# A minibinder against a Flavobacteriaceae DUF3857 domain-containing protein

The target, a DUF3857 domain-containing protein from Flavobacteriaceae: MRTLTITIIYLISLNVFSQKIKTQYFFINEKDSLIQKQESTKENKFQGYKIINEDRIIKEYIRSSKIDADDIEIDVFDSLSFTYNEKNDIIVTHSFIKNLNIIRTRKEFFKRNVDFDETKNRFIFIIPIKCNKYILRKVRPLISE

The starting design, a 72-residue minibinder: DDEIIIIIIILIIKIITIQKEIKKAYEEVEFPDDDDDNGKKLMEEILEDLGLIDQLKQTKFQLKIMIKLLNS

Structure prediction before any mutation:
Amino acid sequence: MRTLTITIIYLISLNVFSQKIKTQYFFINEKDSLIQKQESTKENKFQGYKIINEDRIIKEYIRSSKIDADDIEIDVFDSLSFTYNEKNDIIVTHSFIKNLNIIRTRKEFFKRNVDFDETKNRFIFIIPIKCNKYILRKVRPLISE
Amino acid sequence: DDEIIIIIIILIIKIITIQKEIKKAYEEVEFPDDDDDNGKKLMEEILEDLGLIDQLKQTKFQLKIMIKLLNS
Repeated sequence: MRTLTITIIYLISLNVFSQKIKTQYFFINEKDSLIQKQESTKENKFQGYKIINEDRIIKEYIRSSKIDADDIEIDVFDSLSFTYNEKNDIIVTHSFIKNLNIIRTRKEFFKRNVDFDETKNRFIFIIPIKCNKYILRKVRPLISE
Repeated sequence: DDEIIIIIIILIIKIITIQKEIKKAYEEVEFPDDDDDNGKKLMEEILEDLGLIDQLKQTKFQLKIMIKLLNS
């Protein structure tokens, strides 16, 4: 009886603490021309990133060259946009980030089909700076309908 | 009861271990803005993602329950 009671209390306590938001870490090479830093104007105070899907660029080139005659039109690049606030930034060492599960390339990022629902996911960009230090930057996806 | 006491000791050791991991993580972090609750909130969110916050809360809750059992 006592052992069963202890087991039940233990299982209940596990359920109370099991609900979490999953954090997605993405390595940002700001010198990558397909990762575009979007600067805010003073009017909008917008700071962000636009990450362009490489496969979409190839598809648009084929379309503009009229290789596929059935679907010739100018489309918007397939991309994902994120905003951030610099006040949320922290600076960490290499030893800190090696424990994280990091998406390291744009190809891997788009391949994973990341769920951009902010009620289920948090997004952190990892931006290298000098001397084995990194900026961890919390970002919010810009969702178009 | 000796079984309850052993479990309590194991839980205390686990709490100390988790607290050491959290302390080590903070030693590797710089907060660029010195009046900045936002950076500390992000750090707490990362520790939560690593499971350290939940593990600490769960272990403390289990310890509280086991102490109550010992005293009853």

The site combined the target's N-terminal helical segment with a surface built around Ile90, Phe96 and Ile124. The binder's third helix lay along the former and its second helix covered the latter, while the end of its first helix and the following loop ran beside target residues Ile90 to Thr93. Every structure and binding outcome here was computed, and none was measured.

## The strand edge and the adjoining loop

With E28Q, the interface was predicted to become stronger. Binder Glu28, at the end of the first helix, had paired its backbone with target Thr93, packed on Phe96, and hydrogen-bonded to Ser95 and the Phe96 backbone. Glutamine did much the same, though it packed on Ser95 instead of bonding to it. A neutral amide is probably cheaper to bury here than a carboxylate. This became the working design.

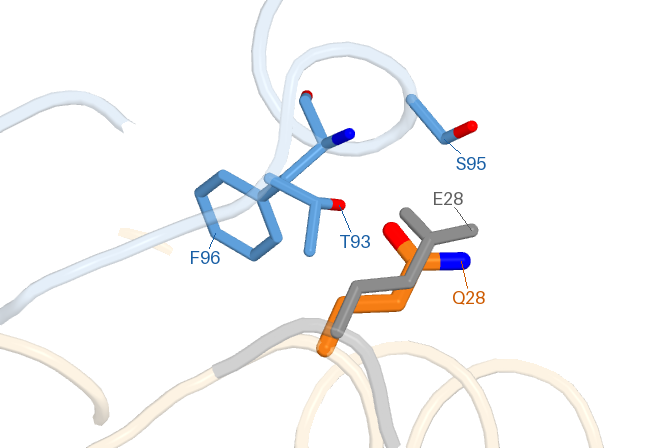
E28Q beside target Thr93, Ser95 and Phe96, with the old side chain gray, the new one orange and the target's residues blue. In every panel, a dashed line is a polar contact in that particular model; the text follows the consensus of the predictions, so the two can differ.

For E3F + I4L + E30Q, the prediction was weaker binding than the working design. The binder's new Phe3 and Leu4 both reached target Ile6, and Phe3 also met Thr3. In the loop, however, Gln30 kept its hold on target Ile91 but gave up the salt bridge to Lys133, and binder Pro32 slipped off Ile91. Those losses may have outweighed the added packing, but the mutations were not separated.

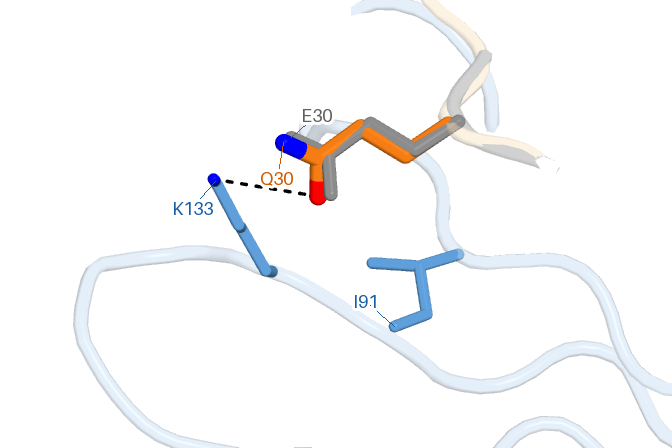
E30Q with target Ile91 and Lys133.

In silico, D33N improved affinity. Binder Asp33 had made no steady contact, whereas asparagine hydrogen-bonded to the backbone of target Glu86 and packed on Lys87. Binder Gln28 also gained a hydrogen bond to Thr93. With the target's Glu86 and Asp89 nearby, removing a negative charge plausibly let the loop settle closer. The working design now carried E28Q + D33N.

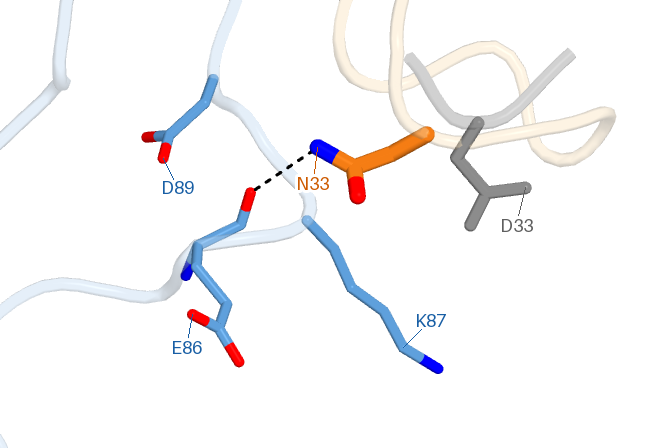
D33N with target Glu86, Lys87 and Asp89.

## The flanking helices and the sheet face

I4T left the modelled interface neither stronger nor weaker. Neither isoleucine nor threonine at this first-helix position held a steady contact with the target, and the mutation was not kept.

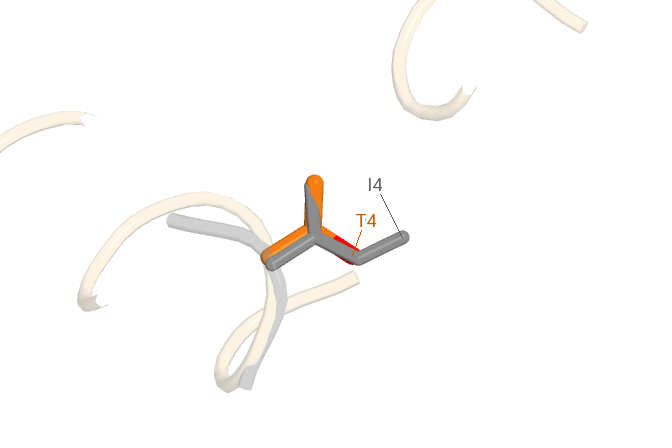
I4T, with the old binder laid onto the new pose and no target residue close enough to draw.

The predicted binding of L69I was likewise unchanged. Near the end of the binder's third helix, neither isomer engaged the target steadily, so leucine stayed.

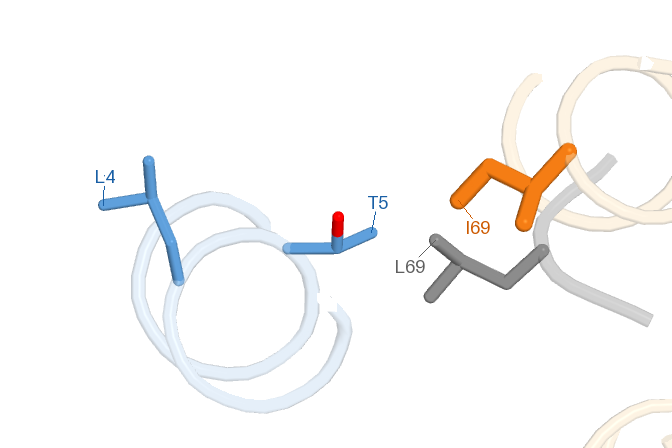
L69I with target Leu4 and Thr5.

The computed affinity of D49S was on par with the working design. Binder Asp49, on the second helix, had packed on target Thr23 and hydrogen-bonded to both it and Tyr25. Serine kept only a bond to Thr23, while binder Gln58 picked up target Ser13. The carboxylate's larger network apparently gave little net benefit, though aspartate was retained.

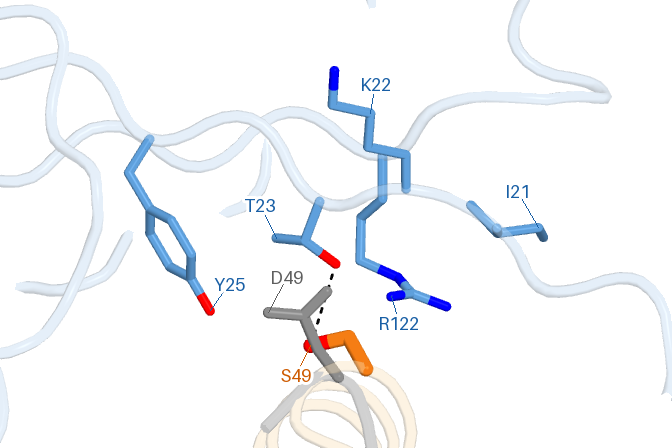
D49S with target Thr23, Tyr25 and Arg122.

Under E30T + L42K + L69F, the interface was predicted to become far weaker. The variant could not be placed reliably on the target, so its contacts are unknown. Binder Leu42 had packed on target Ile90, Ile124 and Lys138, and a lysine there would push positive charge into a largely hydrophobic patch beside another lysine. That is a plausible cause, but threonine also removed the charge that paired with target Lys133, and Phe69 cannot be excluded.

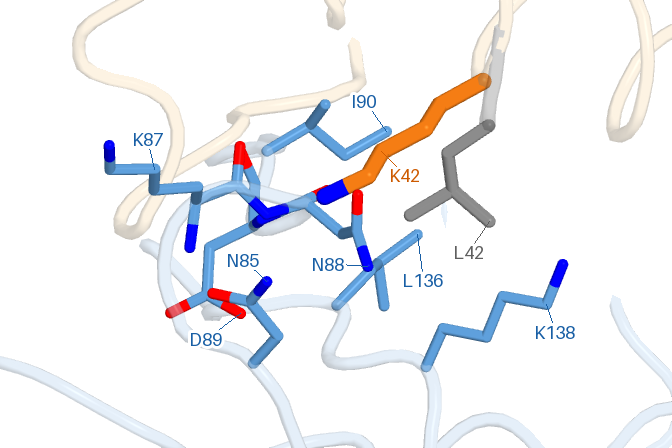
L42K, with the variant laid onto the earlier design's pose, near target Ile90, Leu136 and Lys138.

E48F came out unchanged in predicted binding. Binder Glu48 had only grazed target Lys20, and phenylalanine merely brushed Gln19 and Lys20, so the ring found no real pocket. Binder Lys57 and Gln58 gained packing on target Phe17 without evident benefit, and glutamate stayed.

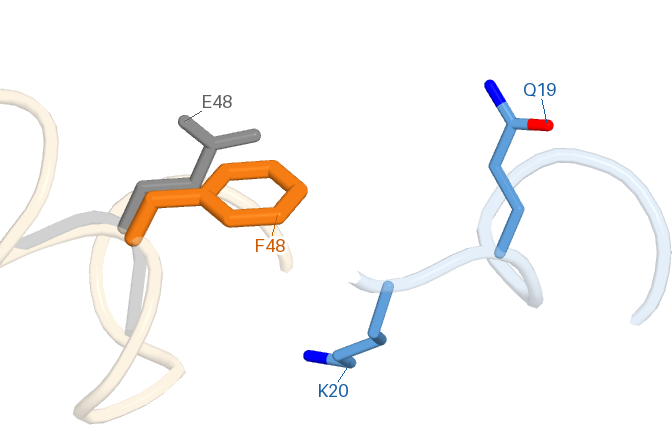
E48F with target Gln19 and Lys20.

In silico, A25L + N38G + D49S bound better than the working design. On the binder's first helix, Leu25 packed on target Phe96, which alanine had scarcely reached. On the second, Gly38 gave up asparagine's packing on target Lys87 and Asn88, and Ser49 packed on Thr23 and hydrogen-bonded to Tyr25. Binder Asn33 gained a bond to the Lys87 backbone, and Glu48 a salt bridge to target Arg122.

Since D49S alone had been neutral, fuller cover of Phe96 or more room for the loop seems the likelier explanation, though neither was isolated. All three mutations entered the working design.

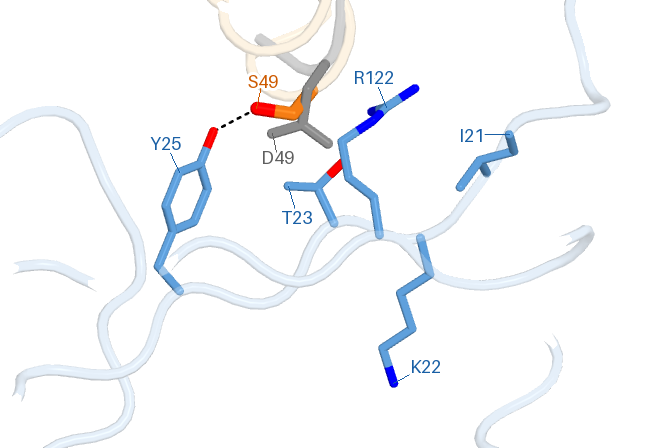
D49S with target Thr23, Tyr25 and Arg122.

E45M made the predicted interface neither stronger nor weaker. Binder Glu45 had formed salt bridges with target Arg122 and Lys138 and packed against both. Methionine kept only the packing, and binder Ile46 lost target Ile124. Nonpolar contact with those long side chains may have made up for the missing charge pairs. Glutamate remained.

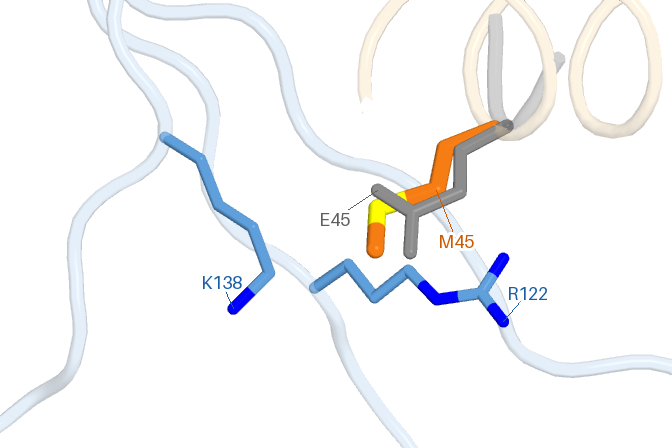
E45M with target Arg122 and Lys138.

## Around Phe96 and the neighboring contacts

For N33Y, binding was predicted to be unchanged. Tyrosine replaced the binder asparagine's hydrogen bonds to the target's Glu86 and Lys87 backbone with packing on both residues. That two such different neutral side chains served equally suggests the earlier gain came mostly from removing aspartate's charge. Asn33 was kept.

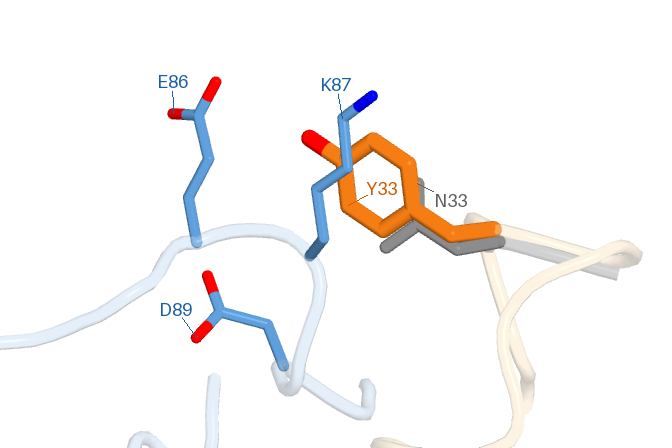
N33Y with target Glu86, Lys87 and Asp89.

The modelled affinity of I46V matched the working design. The shorter binder side chain still packed on target Phe96 but no longer reached Ile124. Binder Met43 gained target Ile90 and Phe61 gained Phe17, perhaps compensating. Isoleucine stayed.

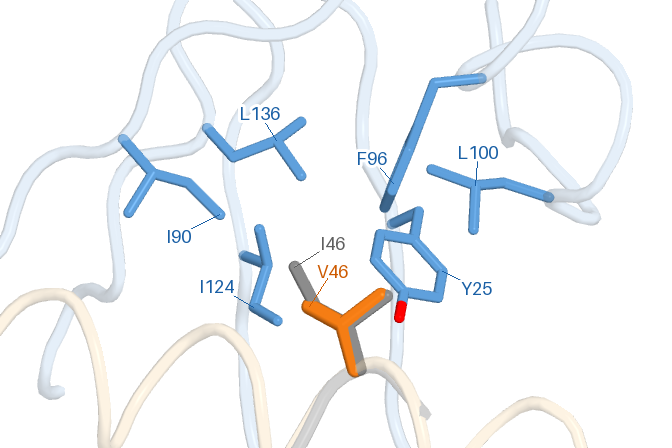
I46V with target Ile90, Phe96 and Ile124.

With I7H, the interface was expected to be about as strong as before. Histidine on the binder's first helix packed on target Ile6, where isoleucine had had no steady partner, and binder Asp54 and Phe61 picked up target Gln19 and Phe17, respectively. These peripheral additions brought no advantage, and the mutation was dropped.

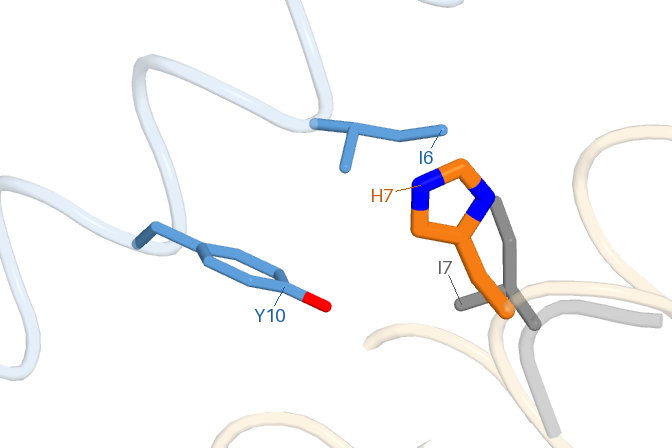
I7H with target Ile6 and Tyr10.

Q28L weakened predicted binding. Leucine still packed on target Ser95 and Phe96, but the binder lost every contact from this position to Thr93, including the backbone pairing, along with the hydrogen bond to the Phe96 backbone. Given the result with glutamate, the position seems to need hydrogen bonding as well as neutrality.

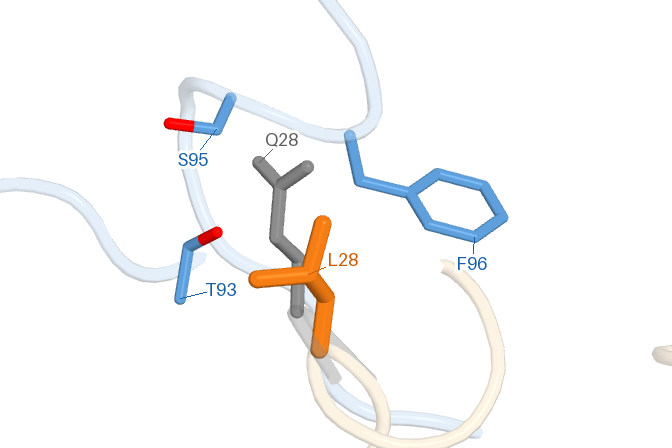
Q28L with target Thr93, Ser95 and Phe96.

In silico, affinity fell steeply with V29M + D36T + S49E. Binder Val29 had nestled among target Ile90, Val92 and Phe96; methionine lost Val92, and neighboring Gln28 lost its packing and a hydrogen bond at Thr93. Binder Glu49 still packed on target Thr23 but no longer bonded to Tyr25, while Thr36 gained packing and a hydrogen bond at Lys87. The longer side chains at 29 and 49 may have fitted poorly, but the blame cannot be apportioned.

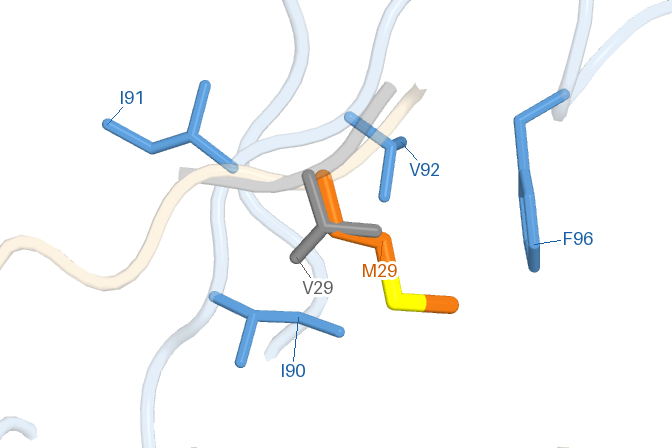
V29M with target Ile90, Val92 and Phe96.

## The rim of the site

Q58R was predicted to leave the interface about equally strong. Binder Gln58, on the third helix, had by now only skimmed target Tyr10, Ser13 and Leu14, and arginine found no steady partner. The salt bridge from binder Glu48 to target Arg122 also disappeared at no apparent cost. Glutamine stayed.

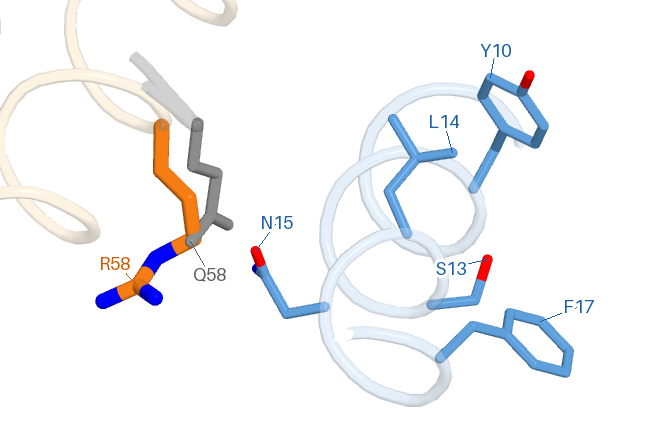
Q58R with target Tyr10, Ser13, Leu14 and Phe17.

For I4T + E21K + K41R, computed binding was again unchanged. None of these binder positions had held the target steadily, and afterwards Thr4 only grazed target Arg2 while Lys21 and Arg41 remained unengaged. Binder Ile7 gained packing on target Ile6, but the set was not adopted.

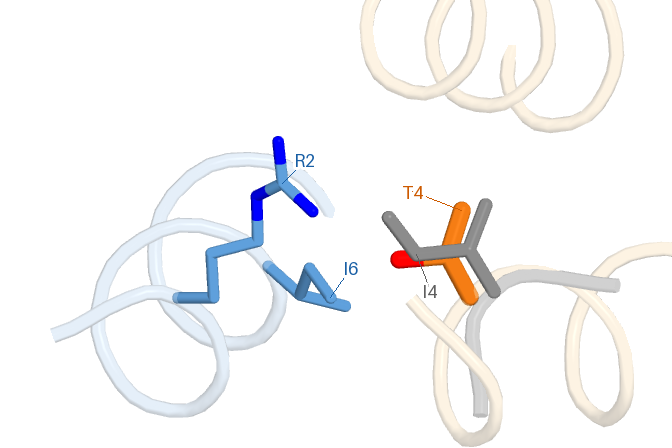
I4T with target Arg2 and Ile6.

The predicted affinity of S49H declined relative to the working design. Histidine kept the binder serine's packing on target Thr23 and hydrogen bond to Tyr25, and added packing on Tyr25, so the contacts do not explain the loss. Since the smaller aspartate and serine had been interchangeable, the ring may simply have been too bulky.

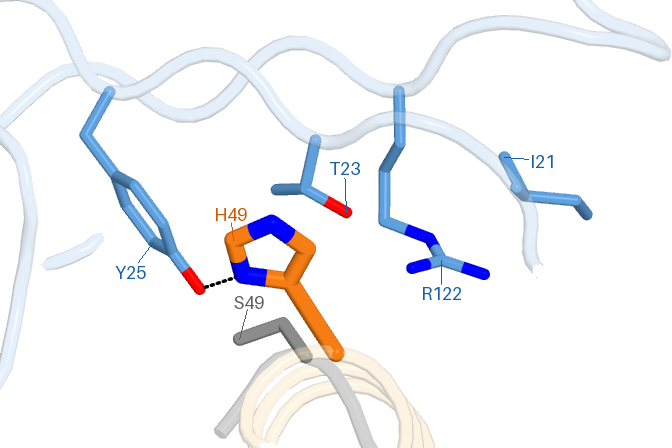
S49H with target Thr23, Tyr25 and Arg122.

Under D36N, the modelled interface became neither stronger nor weaker. Binder Asp36 had hardly touched target Lys87, and asparagine made only glancing contact with Lys87 and Asn88. Unlike position 33, this part of the loop seemed too loosely engaged for its charge to matter, and aspartate remained.

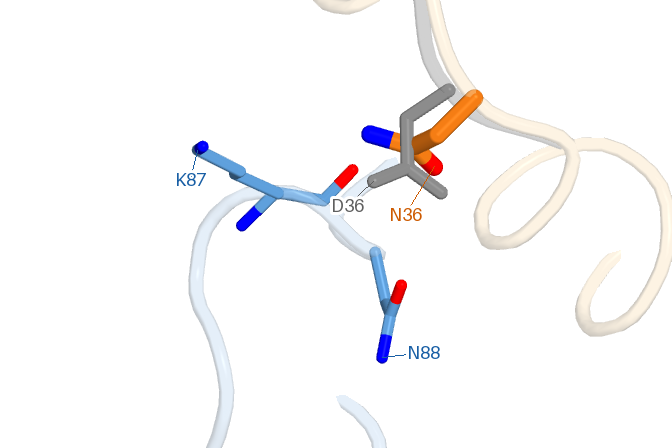
D36N with target Lys87 and Asn88.

## What the target wants from a binder

The best design carried A25L + E28Q + D33N + N38G + D49S. It had a confidently modelled interface and was predicted to bind far better than the start.

Its sequence: DDEIIIIIIILIIKIITIQKEIKKLYEQVEFPNDDDDGGKKLMEEILESLGLIDQLKQTKFQLKIMIKLLNS

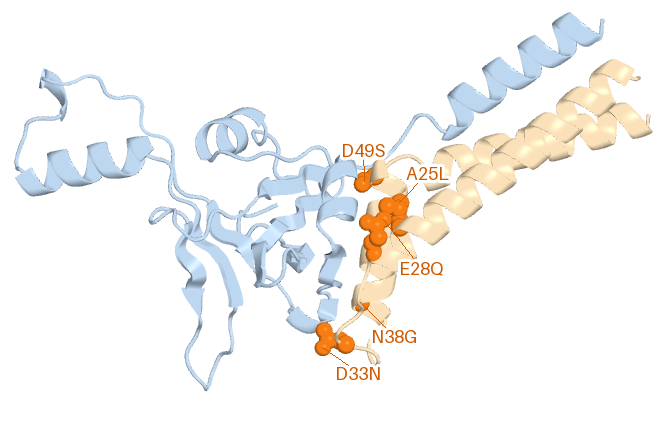
The final complex, with the target pale blue, the binder pale orange and side chains that differ from the start as orange spheres.

The predictions favor hydrophobic cover over the target's Ile90, Val92, Phe96 and Ile124, supplied by binder Leu25, Val29, Phe31, Leu42, Met43 and Ile46, with valine tolerated at 46. Beside it, they favor backbone pairing from binder positions 28 and 30 to target Thr93 and Ile91. Position 28 did best with a neutral amide, and Glu30 appears worth keeping opposite target Lys133, although it was never changed alone.

At binder position 33 the predictions favor a neutral residue, either asparagine or tyrosine, and at 49 a small polar one facing target Thr23 and Tyr25. Glycine at 38 accompanied an improvement but was not tested separately. Position 45 accepted either glutamate or methionine against target Arg122 and Lys138, and extra contacts with the target's N-terminal helix gave no predicted gain.

The residues to avoid in the binder are aspartate at 33, glutamate or leucine at 28, and histidine at 49. Lysine at 42, methionine at 29 and glutamate at 49 are also suspect, though each appeared only within a combination predicted to bind far worse.